This walk-through concerns a target annotated as an aminotransferase, class I and II, from Thermoproteaceae.

Target sequence: MIIVLSTIKVREYLYGRFSELGLRPLGSVTNFITFHVFKPNEVYEGLFKRGFILRNLSGKVMCEDCLRATIPPMHIAEELINNLEALMKSHLMDT

Starting binder sequence: NSYKEDFIESARDELGMSPSDAEKIFNRLYELAKEMGKDNPARFVVNLLMAAVNEAMEEAGGGDELPEDFKGLSAEELIADLKSRIEEYRQ

This is the structural model for those sequences.
């Protein structure tokens, strides 16, 4: 599998979708992408239960509300976005 | 492609692991993911391997090279490593 070229394409996809969702993603050339999200602990746990493994960076000096995703194959990236949208609209925004 | 097939292919391509060993690992971790209550246990297991591989590459300096220690893990050692990472991800 050609990791470098596919990772760039998937990174660009995620960056665009995070931007559309208002999550202010950080620019990256690594195998990870970092984004901001409201109630990061709750989003982290919701994604973890749904089978997505991120890093919870909230409370770090560099970012108070950040999660970090590993850049996956495209089809898993699409699933991540769909599940993140669902969490944001259905459960985490109903306060 | 099923998530099991994704796992077997990734373990082969990243670790040089046999399909039978990869299937054994997948099945063991799938049952663990079910016991953990994951909504999609198979997806969790694939994502666990991907996270571990990419974090191992980052630990080795951020390139596409996997550390020799990680590539050399036996099936049981990989299972133990992945279980250890689950505990880290739970915080």

The structures and every effect on binding described below were computed with a structure prediction model; nothing here was measured in the laboratory.

## Mutant 1: lysine in place of Arg90

The first replacement, lysine in place of Arg90 in the binder's last helix, outperformed the starting design in silico. It therefore became the parent sequence, the running best against which the next mutant was compared. Arg90 had packed against the target's Phe48, and Lys90 did the same, keeping the positive charge. The one new contact lay elsewhere, where the binder's Tyr3 now also touched the target's Ile76. These contacts were too similar to explain the gain.

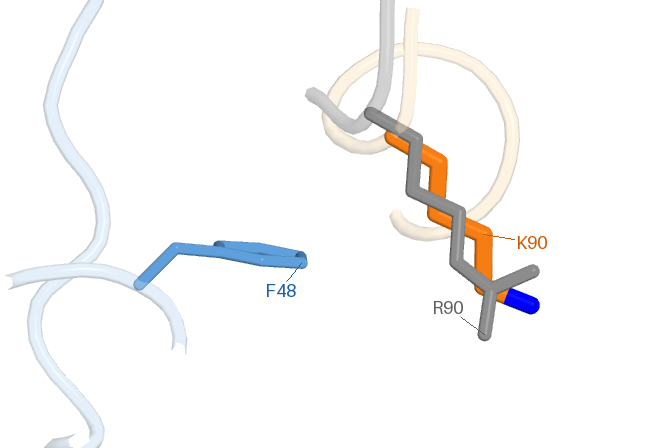
Lysine (orange) in place of Arg90 (gray), beside the target's Phe48 (blue). Here and below, any dashes link polar atoms that lie close in one sampled model; the description keeps to bonds found in a majority of the models.

## Mutant 2: tryptophan in place of Asp39, histidine in place of Arg43, glutamine in place of Glu55

These three replacements, one in a loop and two in the binder's third helix, together underperformed the parent sequence by a wide margin in silico, so none was kept. Asp39 had formed a salt bridge and a backbone hydrogen bond with the target's Lys49; Trp39 kept only packing on the target's Arg50. Arg43 had bridged the target's Glu79 and bonded to the backbone of Arg50, and His43 did neither. Gln55 lost a salt bridge to the target's Arg55. The likely reason is the loss of paired charges at all three positions, though the mutant cannot show which loss mattered most.

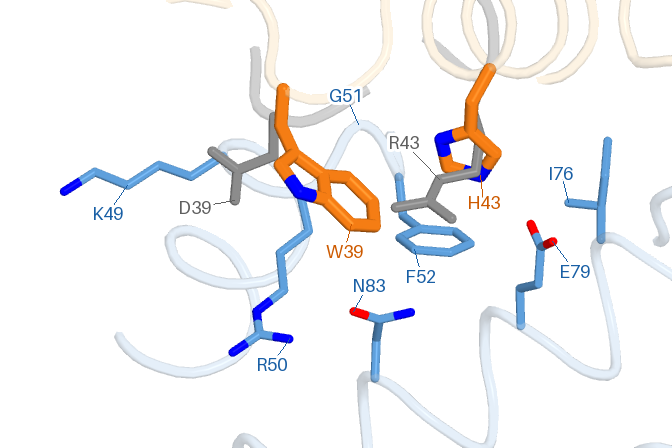
Tryptophan in place of Asp39 and histidine in place of Arg43, with target residues including Lys49, Arg50, Phe52 and Glu79.

## Mutant 3: serine in place of Asn47

Serine in place of Asn47, in the middle of the third helix, outperformed the parent sequence in silico and was carried forward. The side chain of Asn47 had hydrogen-bonded to the backbone of the target's Gly51. Ser47 kept that bond and also packed on the target's Ile53. A smaller polar side chain probably suits this spot, where a backbone and a nonpolar residue lie close together. Nearby, the binder's Phe44 gained a backbone hydrogen bond with Gly51.

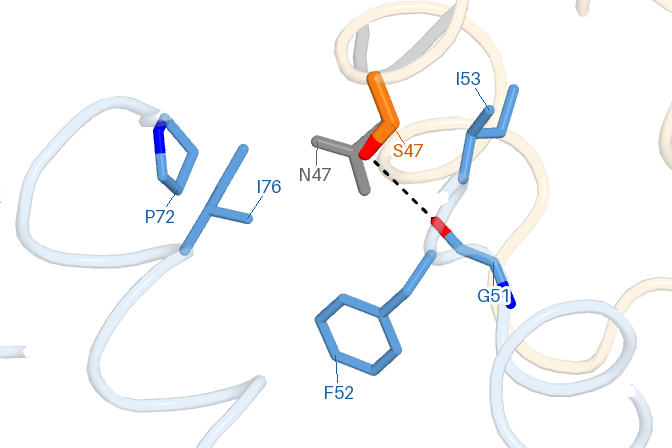
Serine in place of Asn47, with the target's Gly51, Phe52, Ile53, Pro72 and Ile76.

## Mutant 4: histidine in place of Ser10, isoleucine in place of Lys38, alanine in place of Asn54

Together, these three replacements outperformed the parent sequence in silico, and all three were carried forward. Position 10, in the first helix, had no steady contact with the target before or after. In the loop, Lys38 had bonded to the backbone of the target's Phe48; Ile38 lost that bond but still packed on Phe48 and Lys49. In the third helix, Asn54 had hydrogen-bonded to the target's Asn31, whereas Ala54 kept only packing on Phe32. Nonpolar side chains may suit the two phenylalanines better, but the gain cannot be assigned to any one replacement.

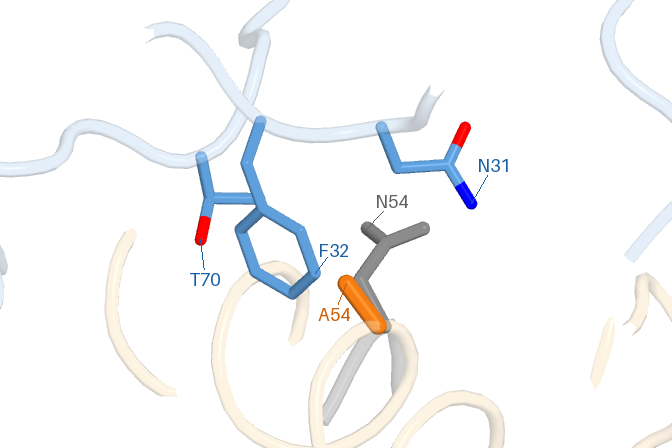
Alanine in place of Asn54, with the target's Asn31, Phe32 and Thr70.

## Mutant 5: aspartate in place of Glu55

Aspartate in place of Glu55, in the third helix, performed on a par with the parent sequence in silico and was not adopted. In this parent, Glu55 packed on the target's Phe32 and formed salt bridges with both Arg55 and Arg68. Asp55 kept the bridge to Arg55 alone, probably because its side chain is shorter. Other contacts shifted too: the binder's Asp39 lost its salt bridge with Lys49, while Ser47 exchanged its bond to the backbone of Gly51 for one to the backbone of Ile53.

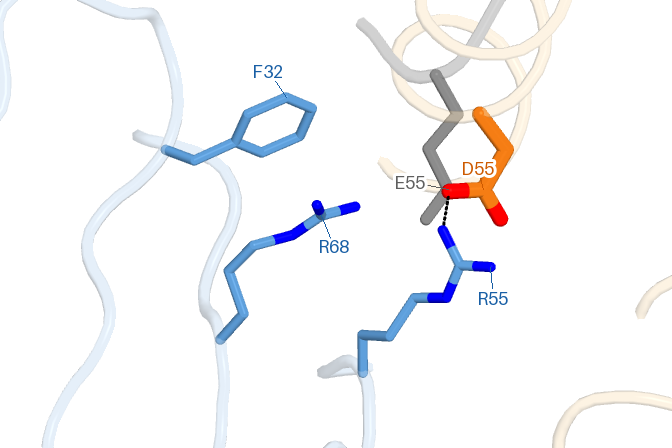
Aspartate in place of Glu55, with the target's Phe32, Arg55 and Arg68.

## Mutant 6: aspartate in place of Ser47

With aspartate in place of Ser47, the mutant neither outperformed nor underperformed the parent sequence in silico, and serine stayed. Ser47 had bonded to the backbone of the target's Gly51 and packed on Ile53. Asp47 still packed on Ile53 but bonded to that residue's backbone instead. Both side chains are small and polar, which may be why one could stand in for the other. At the edges, Tyr3 lost its contact with the target's His75, and Ile38 its contact with Lys49.

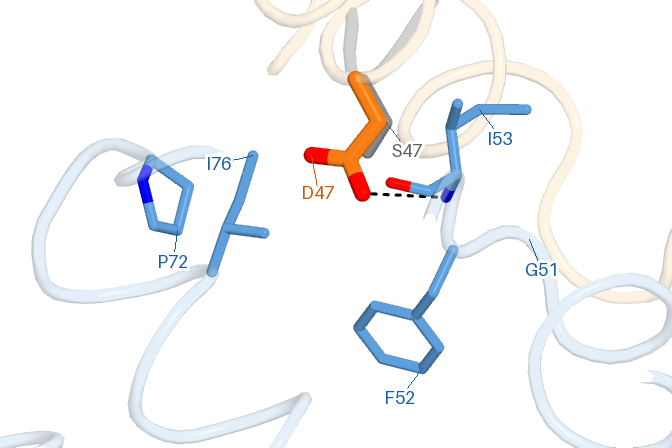
Aspartate in place of Ser47, with the target's Gly51, Phe52, Ile53, Pro72 and Ile76.

## Mutant 7: arginine in place of Leu48

Arginine in place of Leu48, in the third helix, underperformed the parent sequence in silico, and by a wide margin; leucine was retained. Leu48 had made only slight contact with the target's Ile53, and Arg48 actually packed on it more. The contact alone therefore does not account for the loss. A plausible reason is that a charged side chain is poorly suited to a nonpolar neighbor. The binder's Ala51 also lost its packing on Ile53, and Glu55 its packing on the target's Phe32.

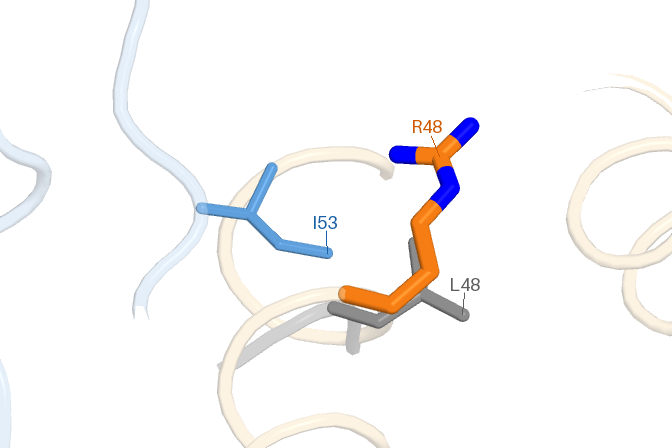
Arginine in place of Leu48, beside the target's Ile53.

## Mutant 8: isoleucine in place of Ala51, valine in place of Glu58, asparagine in place of Asp64

This triple mutant came out level with the parent sequence in silico, so its replacements were set aside. Ile51 packed on the target's Ile53, as Ala51 had. Val58 still packed on the target's Phe32 but lost the salt bridge that Glu58 had formed with Arg68. In a loop, Asn64 gained a backbone hydrogen bond with the target's Met1, which Asp64 had lacked. Gains and losses may have offset one another, but the three effects cannot be separated.

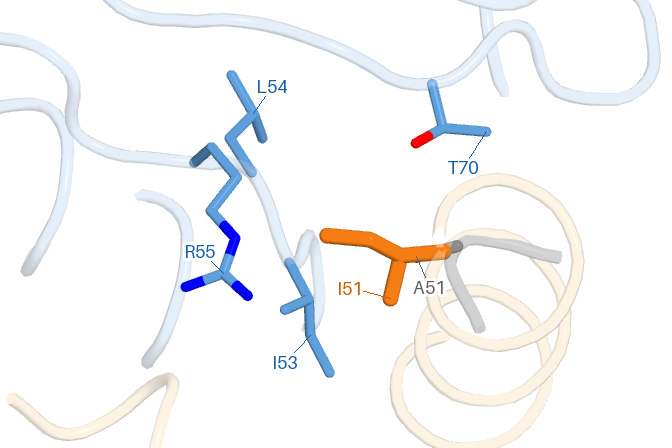
Isoleucine in place of Ala51, with the target's Ile53, Leu54, Arg55 and Thr70.

## Mutant 9: asparagine in place of Ala51

Asparagine in place of Ala51 made no real difference in silico, and the parent sequence stood. Ala51 had simply packed on the target's Ile53. Asn51 kept that packing and added hydrogen bonds to the backbone of Ile53 and to Thr70. Meanwhile, the binder's Ser47 switched its own bond from the backbone of Gly51 to that of Ile53. The new polar contacts brought no predicted advantage, and the contacts do not say why.

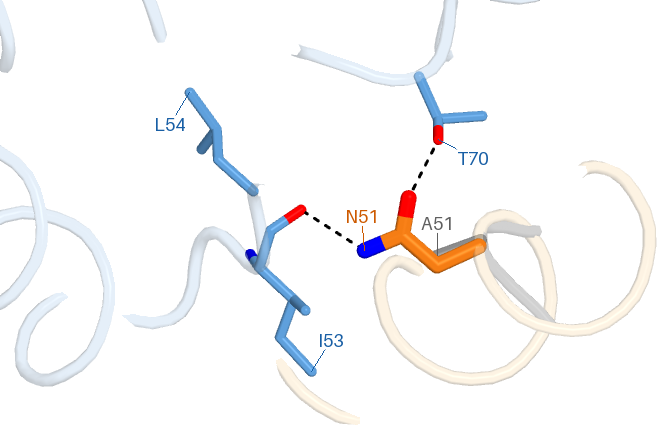
Asparagine in place of Ala51, with the target's Ile53, Leu54 and Thr70.

## Mutant 10: leucine in place of Phe44

In silico, leucine in place of Phe44 matched the parent sequence, which was left unchanged. Phe44, in the third helix, had packed on the target's Phe48, Gly51 and Ile53, with a backbone hydrogen bond to Gly51. Leu44 kept every one of these contacts. Both side chains are large and nonpolar, so an aromatic ring is probably not essential here. Two neighbors did lose contacts: Arg43 with the target's Ile76, and Ser47 with the backbone of Gly51.

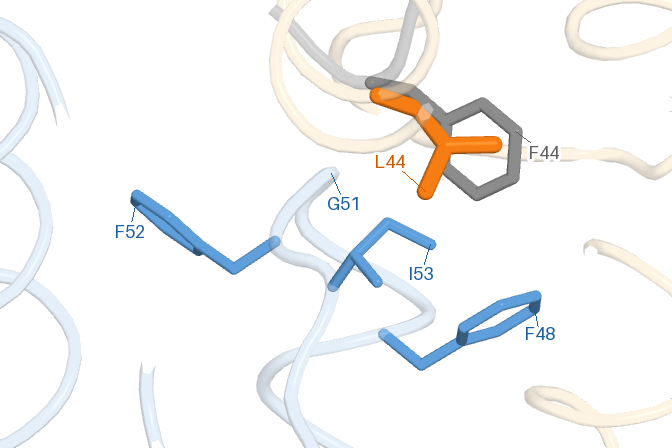
Leucine in place of Phe44, with the target's Phe48, Gly51, Phe52 and Ile53.

## Mutant 11: valine in place of Lys90

Valine in place of Lys90, in the last helix, performed about as well as the parent sequence in silico, and lysine stayed. Lys90 had packed on the target's Phe48, and so did Val90. That shared packing suggests that a positive charge is not required at this position. The binder's Arg85 now sat near the target's Arg55, a pairing of like charges, yet no clear penalty appeared.

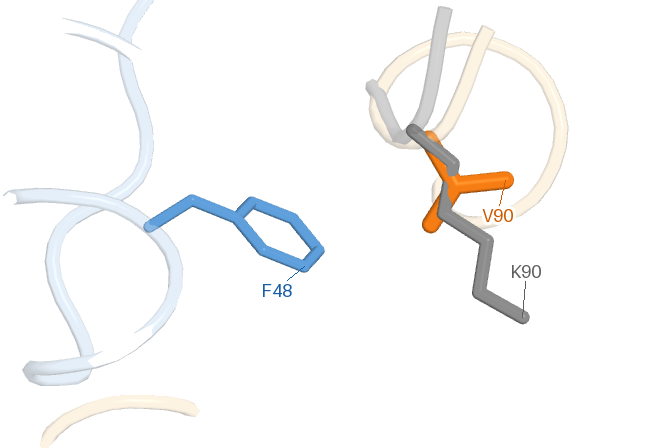
Valine in place of Lys90, beside the target's Phe48.

## Mutant 12: glutamine in place of Glu55

Glutamine in place of Glu55 left the predicted performance essentially unchanged in silico, so the parent sequence was kept. Glu55 had packed on the target's Phe32 and bridged Arg55 and Arg68; the uncharged Gln55 had no steady contact with the target. Its neighbors adjusted, with Ser47 now packing on the target's Phe52 and bonding to the backbone of Ile53. In this parent, then, losing the charge at position 55 was tolerated.

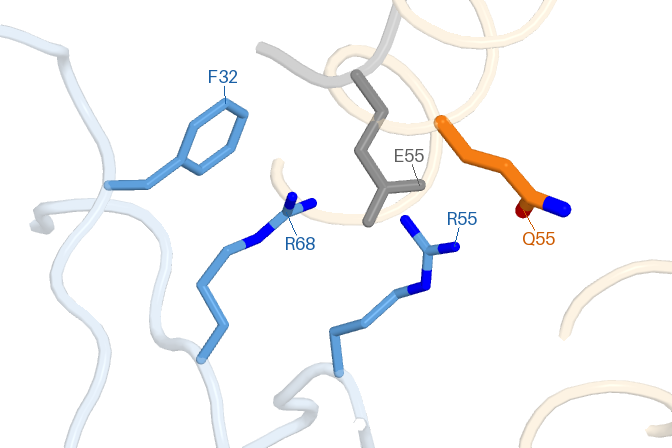
Glutamine in place of Glu55, with the target's Phe32, Arg55 and Arg68.

## Mutant 13: isoleucine in place of Glu14, histidine in place of Phe44, tryptophan in place of Glu55

This trio underperformed the parent sequence in silico and was dropped. In the first helix, Glu14 had packed on the target's Met1, but Ile14 made no steady contact. His44 kept its contacts with the target's Gly51 and Ile53 but lost Phe48, perhaps because histidine is more polar than phenylalanine. Trp55 packed on the target's Phe32 and Arg55 without the salt bridges of Glu55. The blame cannot be divided among the three.

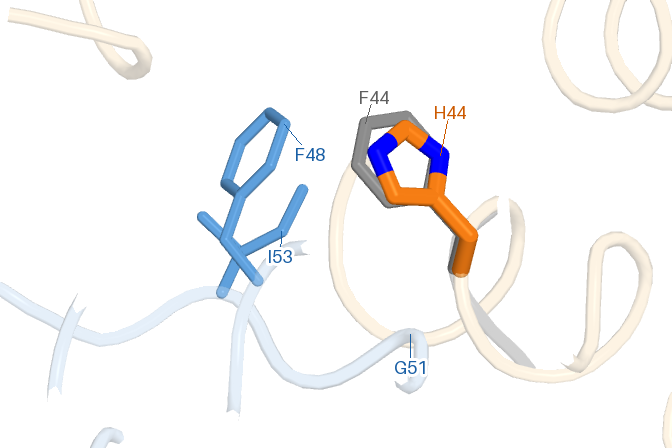
Histidine in place of Phe44, with the target's Phe48, Gly51 and Ile53.

## Mutant 14: alanine in place of Glu55

Alanine in place of Glu55 was again roughly equal to the parent sequence in silico, and glutamate remained. Ala55, small and uncharged, had no steady contact with the target, so both salt bridges and the packing on Phe32 were gone. The binder's Glu58 also stopped packing on Phe32. New contacts from Ser47 to the target's Phe52 and Ile53 may have made up part of the loss.

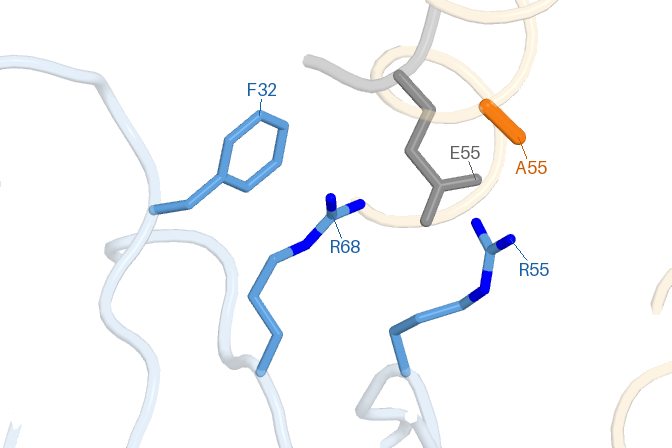
Alanine in place of Glu55, with the target's Phe32, Arg55 and Arg68.

## Mutant 15: tyrosine in place of Phe44, arginine in place of Ala51, valine in place of Tyr89

Taken together, these replacements far underperformed the parent sequence in silico, and none was kept. Tyr44 retained all the contacts of Phe44. Arg51 bonded to the backbone of the target's Leu54 but put its positive charge near Arg55, where repulsion is a likely cost. In the last helix, Tyr89 had packed on the target's Phe48, Ile53 and Arg55 and made a backbone hydrogen bond to Tyr44; Val89 kept only Phe48. How much each replacement contributed is unknown.

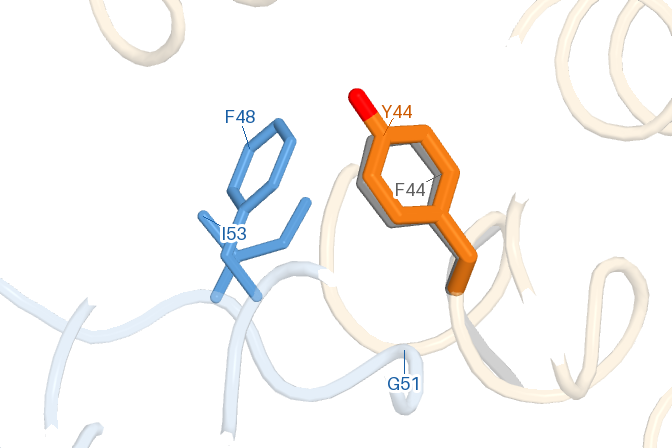
Tyrosine in place of Phe44, with the target's Phe48, Gly51 and Ile53.

## Mutant 16: alanine in place of Asp64

Alanine in place of Asp64, in a loop, was indistinguishable from the parent sequence in silico and was not carried forward. Asp64 had no steady contact with the target, and Ala64 only grazed Met1. With so little contact either way, a flat result is unsurprising.

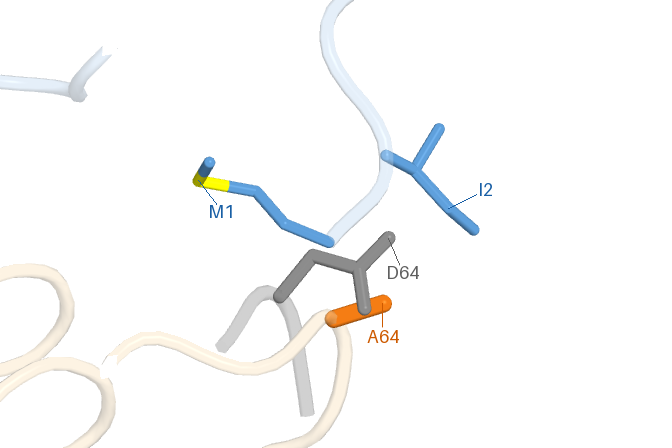
Alanine in place of Asp64, with the target's Met1 and Ile2.

## The final design

The best design was the parent sequence left after mutant 4, carrying His10, Ile38, Ser47, Ala54 and Lys90. It far outperformed the starting design in silico.

Final binder sequence: NSYKEDFIEHARDELGMSPSDAEKIFNRLYELAKEMGIDNPARFVVSLLMAAVAEAMEEAGGGDELPEDFKGLSAEELIADLKSRIEEYKQ

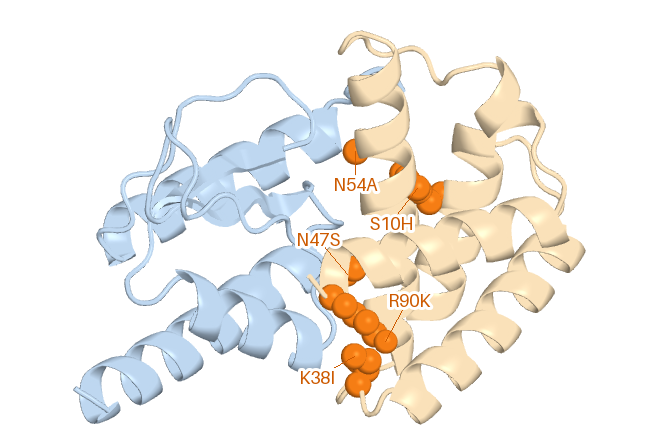
The whole final complex, with the target in pale blue, the binder in pale orange and the side chains that differ from the start as orange spheres.

## What this target wants from a binder

The predictions favor a third helix that sets nonpolar and small polar side chains against the target's Phe48, Gly51 and Ile53. Position 44 accepted phenylalanine or leucine equally; histidine and tyrosine appeared there only in combinations that lost. Leucine belongs at 48, where arginine alone was costly. Position 47 favors a small polar residue: serine beat asparagine, and aspartate equaled serine. Position 51 tolerated asparagine, while arginine there belonged to a losing group.

Around this core, isoleucine at 38 and alanine at 54 came with a combined gain, so their separate worth is unsettled. At position 90, lysine was favored over arginine, and valine did as well as lysine.

Charged partners frame the site: the binder's Asp39 faces the target's Lys49, and Arg43 faces Glu79. Keeping both is prudent, since they were replaced only together, in a mutant that lost badly. Glu55 looks more dispensable, as aspartate, glutamine and alanine each matched it. Tyr89 touches several target residues and is worth keeping, though it was never tested alone.

The predictions advise against placing a positive charge beside Ile53, and they give reason for caution about one near Arg55 or about removing several charged partners at once.